# Side-chain changes in a minibinder against a Micromonospora sigma factor

The target was a Sigma-70 family RNA polymerase sigma factor from Micromonospora, possibly a single domain of the full protein. Such factors direct bacterial RNA polymerase to promoters.

Target sequence: MIRNSSAVARAATHSPEPTPAELEATFAAFCDENFLRVERHLRARCADRNLVDEAVQETFITARAKWAQIRGFDQPLAWVLKTARYKLQGQQSRRNRTNTTMTDLDTVPPEFITQPTDPREADELLVAWLQQLPPRQAEVFVLFLDGWRDLDIAKMLGLAHTTVRAYKQQARQHLQRLAEQAGFNKPTTGRSS

The starting design was a three-helix minibinder of 63 residues.

Starting sequence: MSAAELAERLEELLRRMAEEVRSSGDGASSRRARRALRRVLSFLRKVFGGDFSRLADIAERVR

Predicted starting complex, target first:
Amino acid sequence: MIRNSSAVARAATHSPEPTPAELEATFAAFCDENFLRVERHLRARCADRNLVDEAVQETFITARAKWAQIRGFDQPLAWVLKTARYKLQGQQSRRNRTNTTMTDLDTVPPEFITQPTDPREADELLVAWLQQLPPRQAEVFVLFLDGWRDLDIAKMLGLAHTTVRAYKQQARQHLQRLAEQAGFNKPTTGRSS
Amino acid sequence: MSAAELAERLEELLRRMAEEVRSSGDGASSRRARRALRRVLSFLRKVFGGDFSRLADIAERVR
């Protein structure tokens, strides 16, 4: 390359070229706001925490490397979620071929002392409920819980709008059946004290 | 984990969050508990609809 492209100004008048410090600060803010959303999205369809953690880490490494470009998208989070799904899907395919068994127990270590309610504990239980669903229904429902509209969910997941509506309803009905079987929404009869 | 076990853990967590909100005032611990409680209640409303007797009990304990 003999010559650099001329310094002709682009028509992008609202956002001057960001400095490295500005890119780092905006990426850090994006991560603070969205890391748990991305993790929750993947965990809703995959019970293997190690696969999810690895896919999330790889996704944010990639997002950091491309942040100057991604921050200009209409929905940077949609790109990040799509990337996360691709990375997880590849790992799941390899795991399915090896038939790796989850030997981890739901046993809570007794060293966890009494402490203020951890927001992650609430997410852990909600995710465990969602993992009882078929994976595509879980994906739709977790985005619904995050406040996304049906048309946006359809675009993010590459589904028809009618399929998103059907999966929401099917997920809702499934969760209701699980709760009824578990007695969760029953009226309480008197309690001994 | 069975559905019954998940339900029991969720009810226990809801009670802890409600008690923590009542006892902590406006501190950081109370704000975290309120945020978690709202997330769980939003989930339950989306699953069961608006008329959910356990939500009414929990909402009163939070106030």

The site on the target was largely helical. It included the stretch from E121 to Q132, the residues F141, F144 and L145, and the stretch from R172 to A182, bordered by loops carrying P119 and F184. All structures and binding effects were predicted from models of the interface, and none was measured.

Each mutant was made from, and compared with, the best design available at that point, called the reference. All changes were in the binder.

## 1. A3L and A4V

Next to the reference, the mutant with A3L and A4V was predicted to bind about equally well. Both positions lay at the start of helix 1, where A3 touched target L178 and A4 touched target A182. The larger side chains kept these partners, and L3 also reached target Q132. Extra hydrophobic bulk at this end appeared to add little, and the starting design remained the reference.

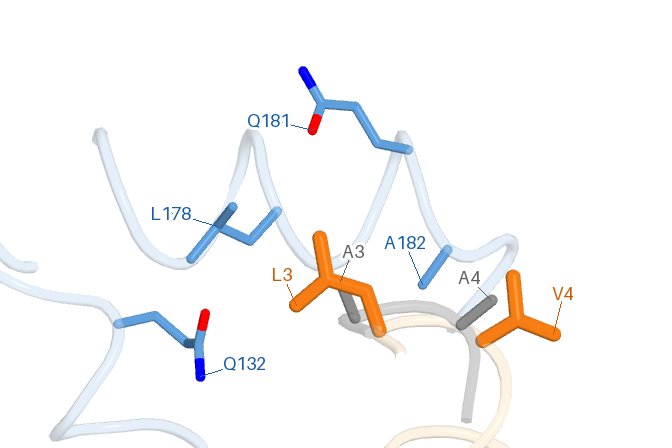
A3L and A4V near target Q132, L178, Q181 and A182, with old side chains in gray, new ones in orange and target residues in blue. Dashes in these pictures mark polar contacts in a single prediction; the description keeps to bonds found in a majority of the models.

## 2. F48T

Given F48T, the mutant was expected to fall short of the reference. In helix 2, the F48 ring had rested against target Q176, A179, F184 and N185. With threonine, the binder could not be placed reliably, so its new contacts were uncertain. A small polar side chain probably could not cover the surface that the ring had occupied. F48 was retained.

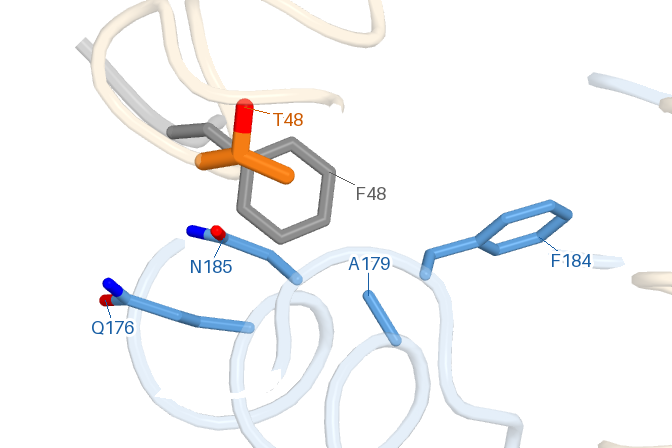
F48T beside target Q176, A179, F184 and N185.

## 3. L10T and A36Q

With L10T and A36Q together, predicted affinity rose sharply. L10, in helix 1, had made nonpolar contacts with target L125, W129 and F184. Threonine gave up L125, stayed against F184 and formed a hydrogen bond to W129, whose indole NH offers a polar partner amid hydrophobic surroundings.

In helix 2, A36 had only grazed target P119 and A122. Glutamine lay against both and hydrogen-bonded to the target backbone at D118 and A122. Binder V40 also gained contact with A122, while binder M17 and E20 lost their hold on target T117. The new hydrogen bonds plausibly outweighed the losses, although neither change was tested alone. This mutant became the reference.

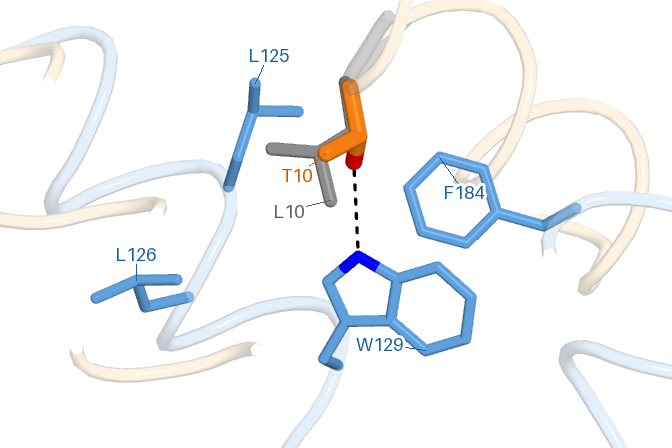
L10T with target L125, L126, W129 and F184.

## 4. F43Y

The forecast for F43Y was weaker binding. F43, in helix 2, had sat among target L126, W129, L145 and L175, whereas tyrosine kept only L126. The binder shifted, bringing its V47 against target L145 and its F48 against target W129 and L175. Binder Q36 lost its hydrogen bond and contact with target A122, and binder R39 lost its salt bridge to target D123. The hydrophobic pocket seemed unable to accommodate the added hydroxyl, and phenylalanine was kept.

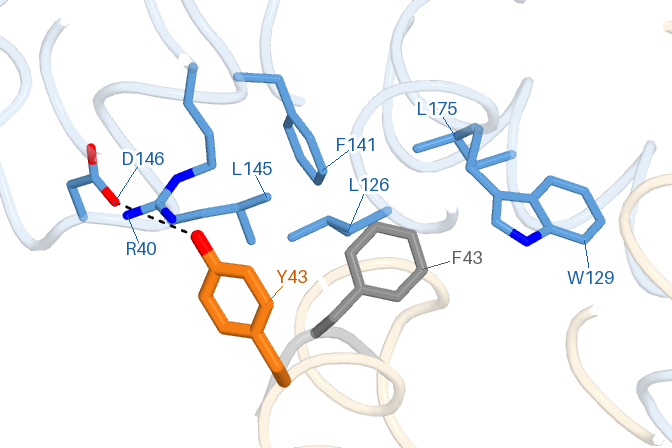
F43Y with nearby target residues, including L126, W129, F141, L145 and L175.

## 5. K46R

Compared with the reference, the K46R mutant bound less well in the model. K46, in helix 2, had lain along target F144 and L145, with a hydrogen bond from its backbone to target R172. Arginine preserved that bond and added others to the backbone of F144 and L145, but no longer lay against F144.

Elsewhere, binder Q36, R39 and F43 lost packing with target A122, L126 and L175, respectively. The bulkier guanidinium group may have gained its hydrogen bonds at the expense of the wider fit. The change was dropped.

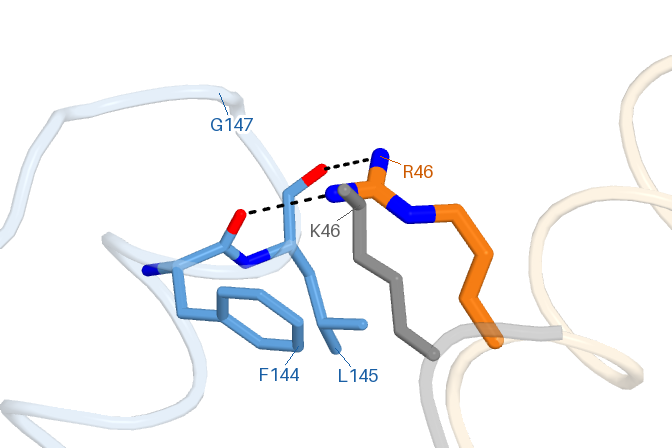
K46R next to target F144, L145 and G147.

## 6. A4S

Given A4S, the mutant was expected to match the reference. Both alanine and serine merely brushed target A182, so the hydroxyl had little to act on. Binder R54 and I58 gained contacts with target N185 and F184, without an evident benefit. Together with the earlier valine result, this suggested a tolerant position at the rim of the interface. The reference was unchanged.

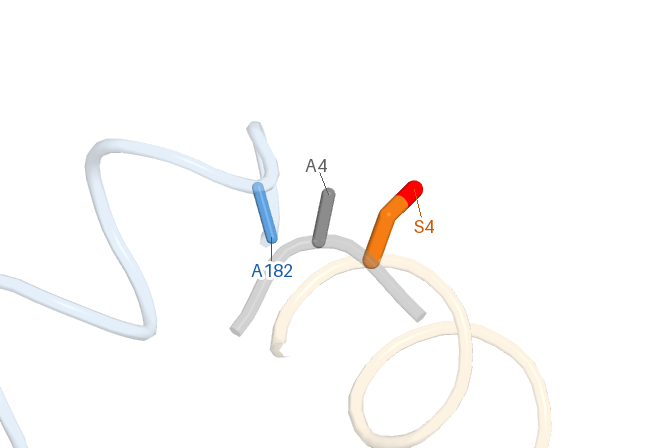
A4S opposite target A182.

## 7. K46Q

With K46Q, computed affinity fell. Glutamine kept the contacts with target F144 and L145 and the backbone hydrogen bond to target R172, but binder Q36 lost its hydrogen bond to target A122. The local contacts did not explain the decline. Because arginine had also fared worse, positive charge alone was apparently insufficient, and the particular shape of lysine may have mattered. K46 stayed.

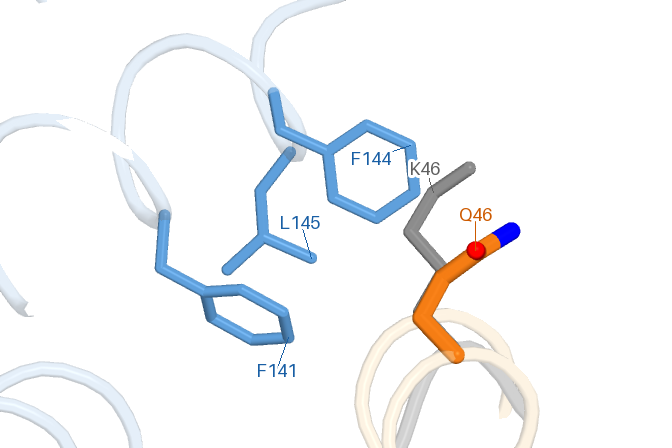
K46Q beside target F141, F144 and L145.

## 8. E11I and L13K

The pair E11I and L13K was likely to weaken binding. In helix 1, isoleucine at position 11 touched target F184, as glutamate had. L13 had spanned target E121, A122 and L125, but lysine kept only L125 and formed no salt bridge with E121.

Binder L44 and F48 also lost contact with target F184. Helix 3 gained a salt bridge from R54 to target E180, a contact from I58 to F184, and a hydrogen bond from R61 to the backbone of target G183. These gains seemed not to offset the lost packing, though the effects of the two changes could not be separated. Neither was carried forward.

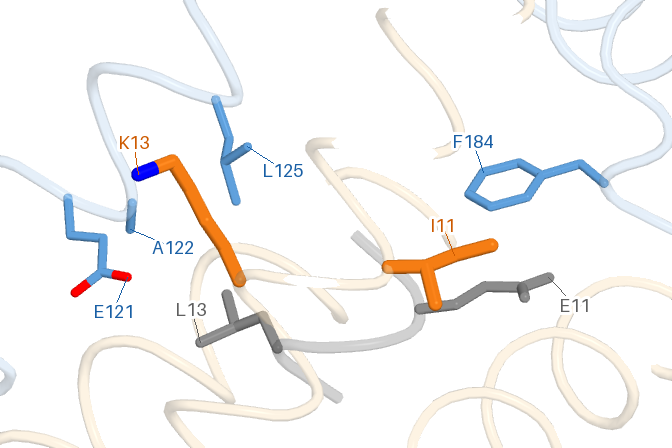
L13K and E11I with target E121, A122, L125 and F184.

## 9. R39L

Next to the reference, the R39L mutant was predicted to bind better. R39, in helix 2, had touched target L126 and formed a salt bridge with target D123, but it had also placed a positive charge near target R40. Leucine fitted against target A122, D123 and L126, and binder Q36 gained a hydrogen bond to the backbone of target E121. Relief of charge repulsion and a snug nonpolar fit probably more than repaid the lost salt bridge. This mutant became the reference.

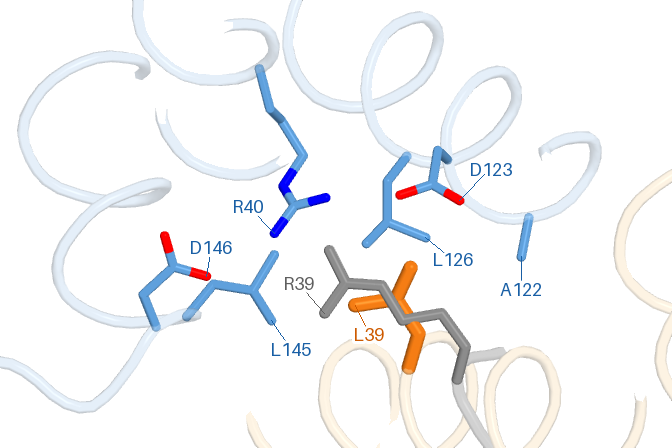
R39L with surrounding target residues, including R40, A122, D123 and L126.

## 10. A3P and S42T

Given A3P and S42T, the mutant was expected to perform about as well as the reference. Proline, often tolerated in the first turn of a helix, maintained the contact with target L178. In helix 2, threonine made only the same glancing contact with target L145 as serine had. The interface was essentially unaltered, and neither change was adopted.

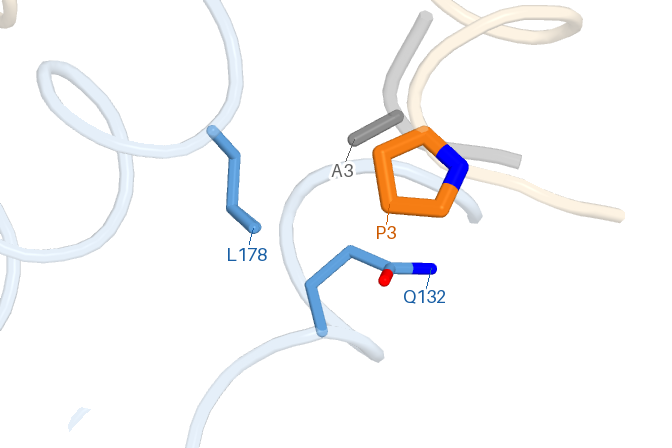
A3P near target Q132 and L178.

## 11. D51R and F52M

With D51R and F52M, predicted affinity held roughly steady. Both positions lay in the loop after helix 2, and position 51 made no lasting target contact with either charge. F52 had touched target F184 and N185, which methionine did not. However, binder L55 moved against F184 and binder E11 hydrogen-bonded to the backbone of N185, which may have compensated. The reference was kept.

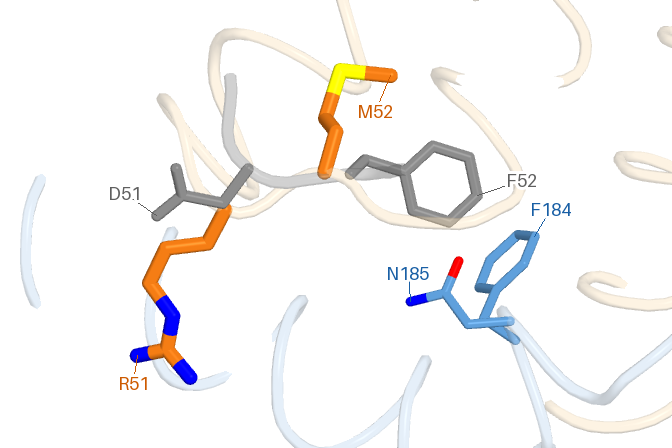
F52M and D51R with target F184 and N185.

## 12. L44I

The outlook for L44I was poorer binding. L44, in helix 2, had reached target F184, whereas isoleucine made no persistent contact with the target. Binder L55 gained contact with F184, apparently without making up the loss. The two isomers are similarly hydrophobic, so the branch nearer the backbone in isoleucine probably spoiled the fit. Leucine was retained.

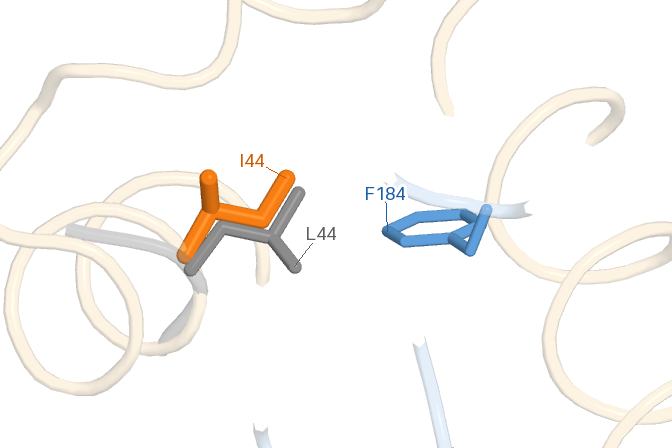
L44I opposite target F184.

## 13. L39F

Compared with the reference, the L39F mutant bound far worse in the model. Phenylalanine kept target L126 but exchanged the contacts with target A122 and D123 for one with target R40. Binder Q36 lost its hydrogen bonds to the backbone of target E121 and A122 and bonded to that of P119 instead, while binder L55 gained contact with target F184. The rigid ring was probably too bulky to sit as leucine had, and so disturbed the neighboring glutamine. L39 remained.

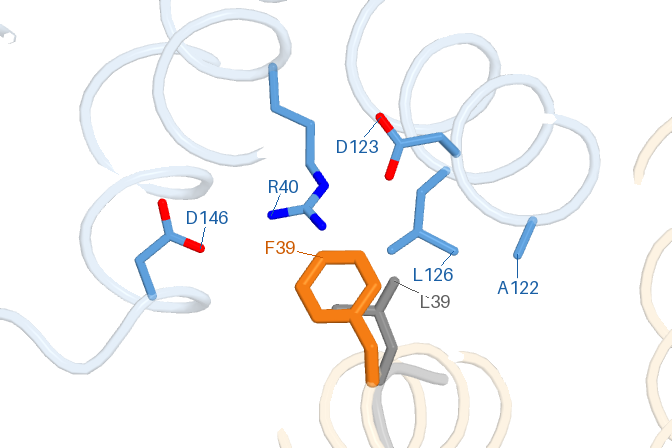
L39F with nearby target residues, including R40, A122, D123 and L126.

## 14. R9M and T10M

Given R9M and T10M, the mutant was expected to fall far below the reference. In helix 1, methionine at position 9 touched target L125, as arginine had. Methionine at position 10 restored the nonpolar contacts once made by leucine, with target L125, W129 and F184, but lacked the hydrogen bond to W129. Binder A7 also lost contact with W129.

The result was consistent with a preference for a small hydrogen-bonding side chain at position 10, although a cost from R9M could not be excluded. Both changes were discarded.

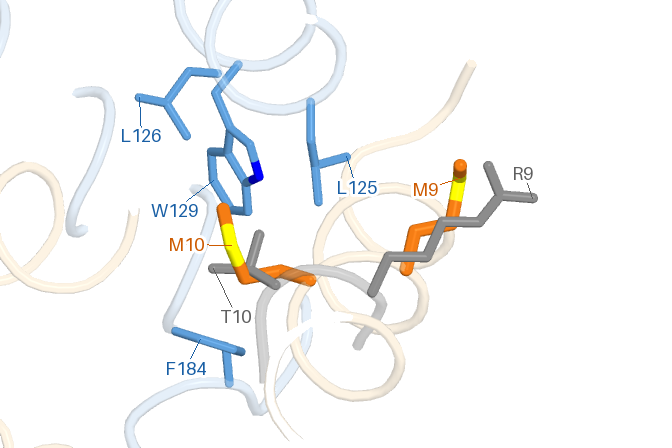
T10M and R9M with target L125, L126, W129 and F184.

## 15. S30G

With S30G, computed affinity stayed about the same. Neither serine nor glycine at this position in helix 2 engaged the target consistently. Binder R32 gained a contact with target D118, with no apparent effect, and the change was not kept.

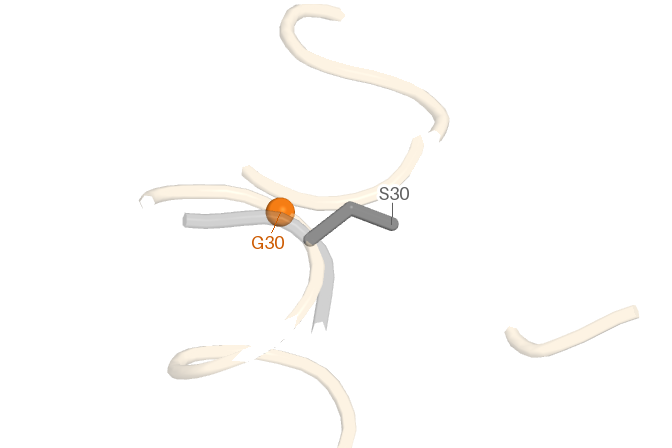
S30G, with no target residue close enough to be drawn.

## Final design and preferences of the target

The best design overall was the mutant from section 9, carrying L10T, A36Q and R39L. It was predicted to bind far better than the starting design, and its interface was modelled with confidence.

Final sequence: MSAAELAERTEELLRRMAEEVRSSGDGASSRRARRQLRLVLSFLRKVFGGDFSRLADIAERVR

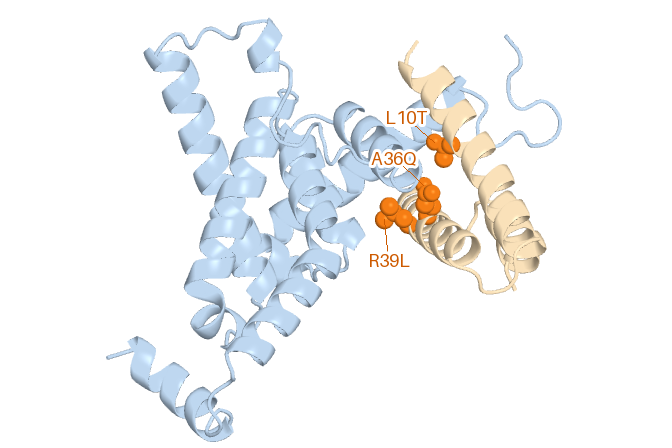
The whole final complex, with the target in pale blue, the binder in pale orange and the side chains that differ from the start as orange spheres.

The predictions favored a closely fitted hydrophobic face on binder helix 2. This called for phenylalanine at 43, in the pocket lined by target L126, W129, F141, L145 and L175, and for leucine at 44 and phenylalanine at 48 against target F184. Position 39 did best with leucine against target A122, D123 and L126, and position 46 with lysine along target F144 and L145.

The favored polar residues were threonine at 10, bonded to target W129, and glutamine at 36, bonded to the target backbone at E121 and A122, although their benefit was seen only as a pair. Binder L13 also seemed worth preserving, on the evidence of a double mutant. Binder positions 3, 4, 30, 42, 51 and 52 tolerated the changes tried without a predicted gain.

The models argued against a hydroxyl on the ring at 43, a small polar residue at 48, isoleucine at 44, arginine or glutamine at 46, and methionines at 9 and 10 together. At 39, they disfavored both arginine, with its charge near target R40, and the bulk of phenylalanine.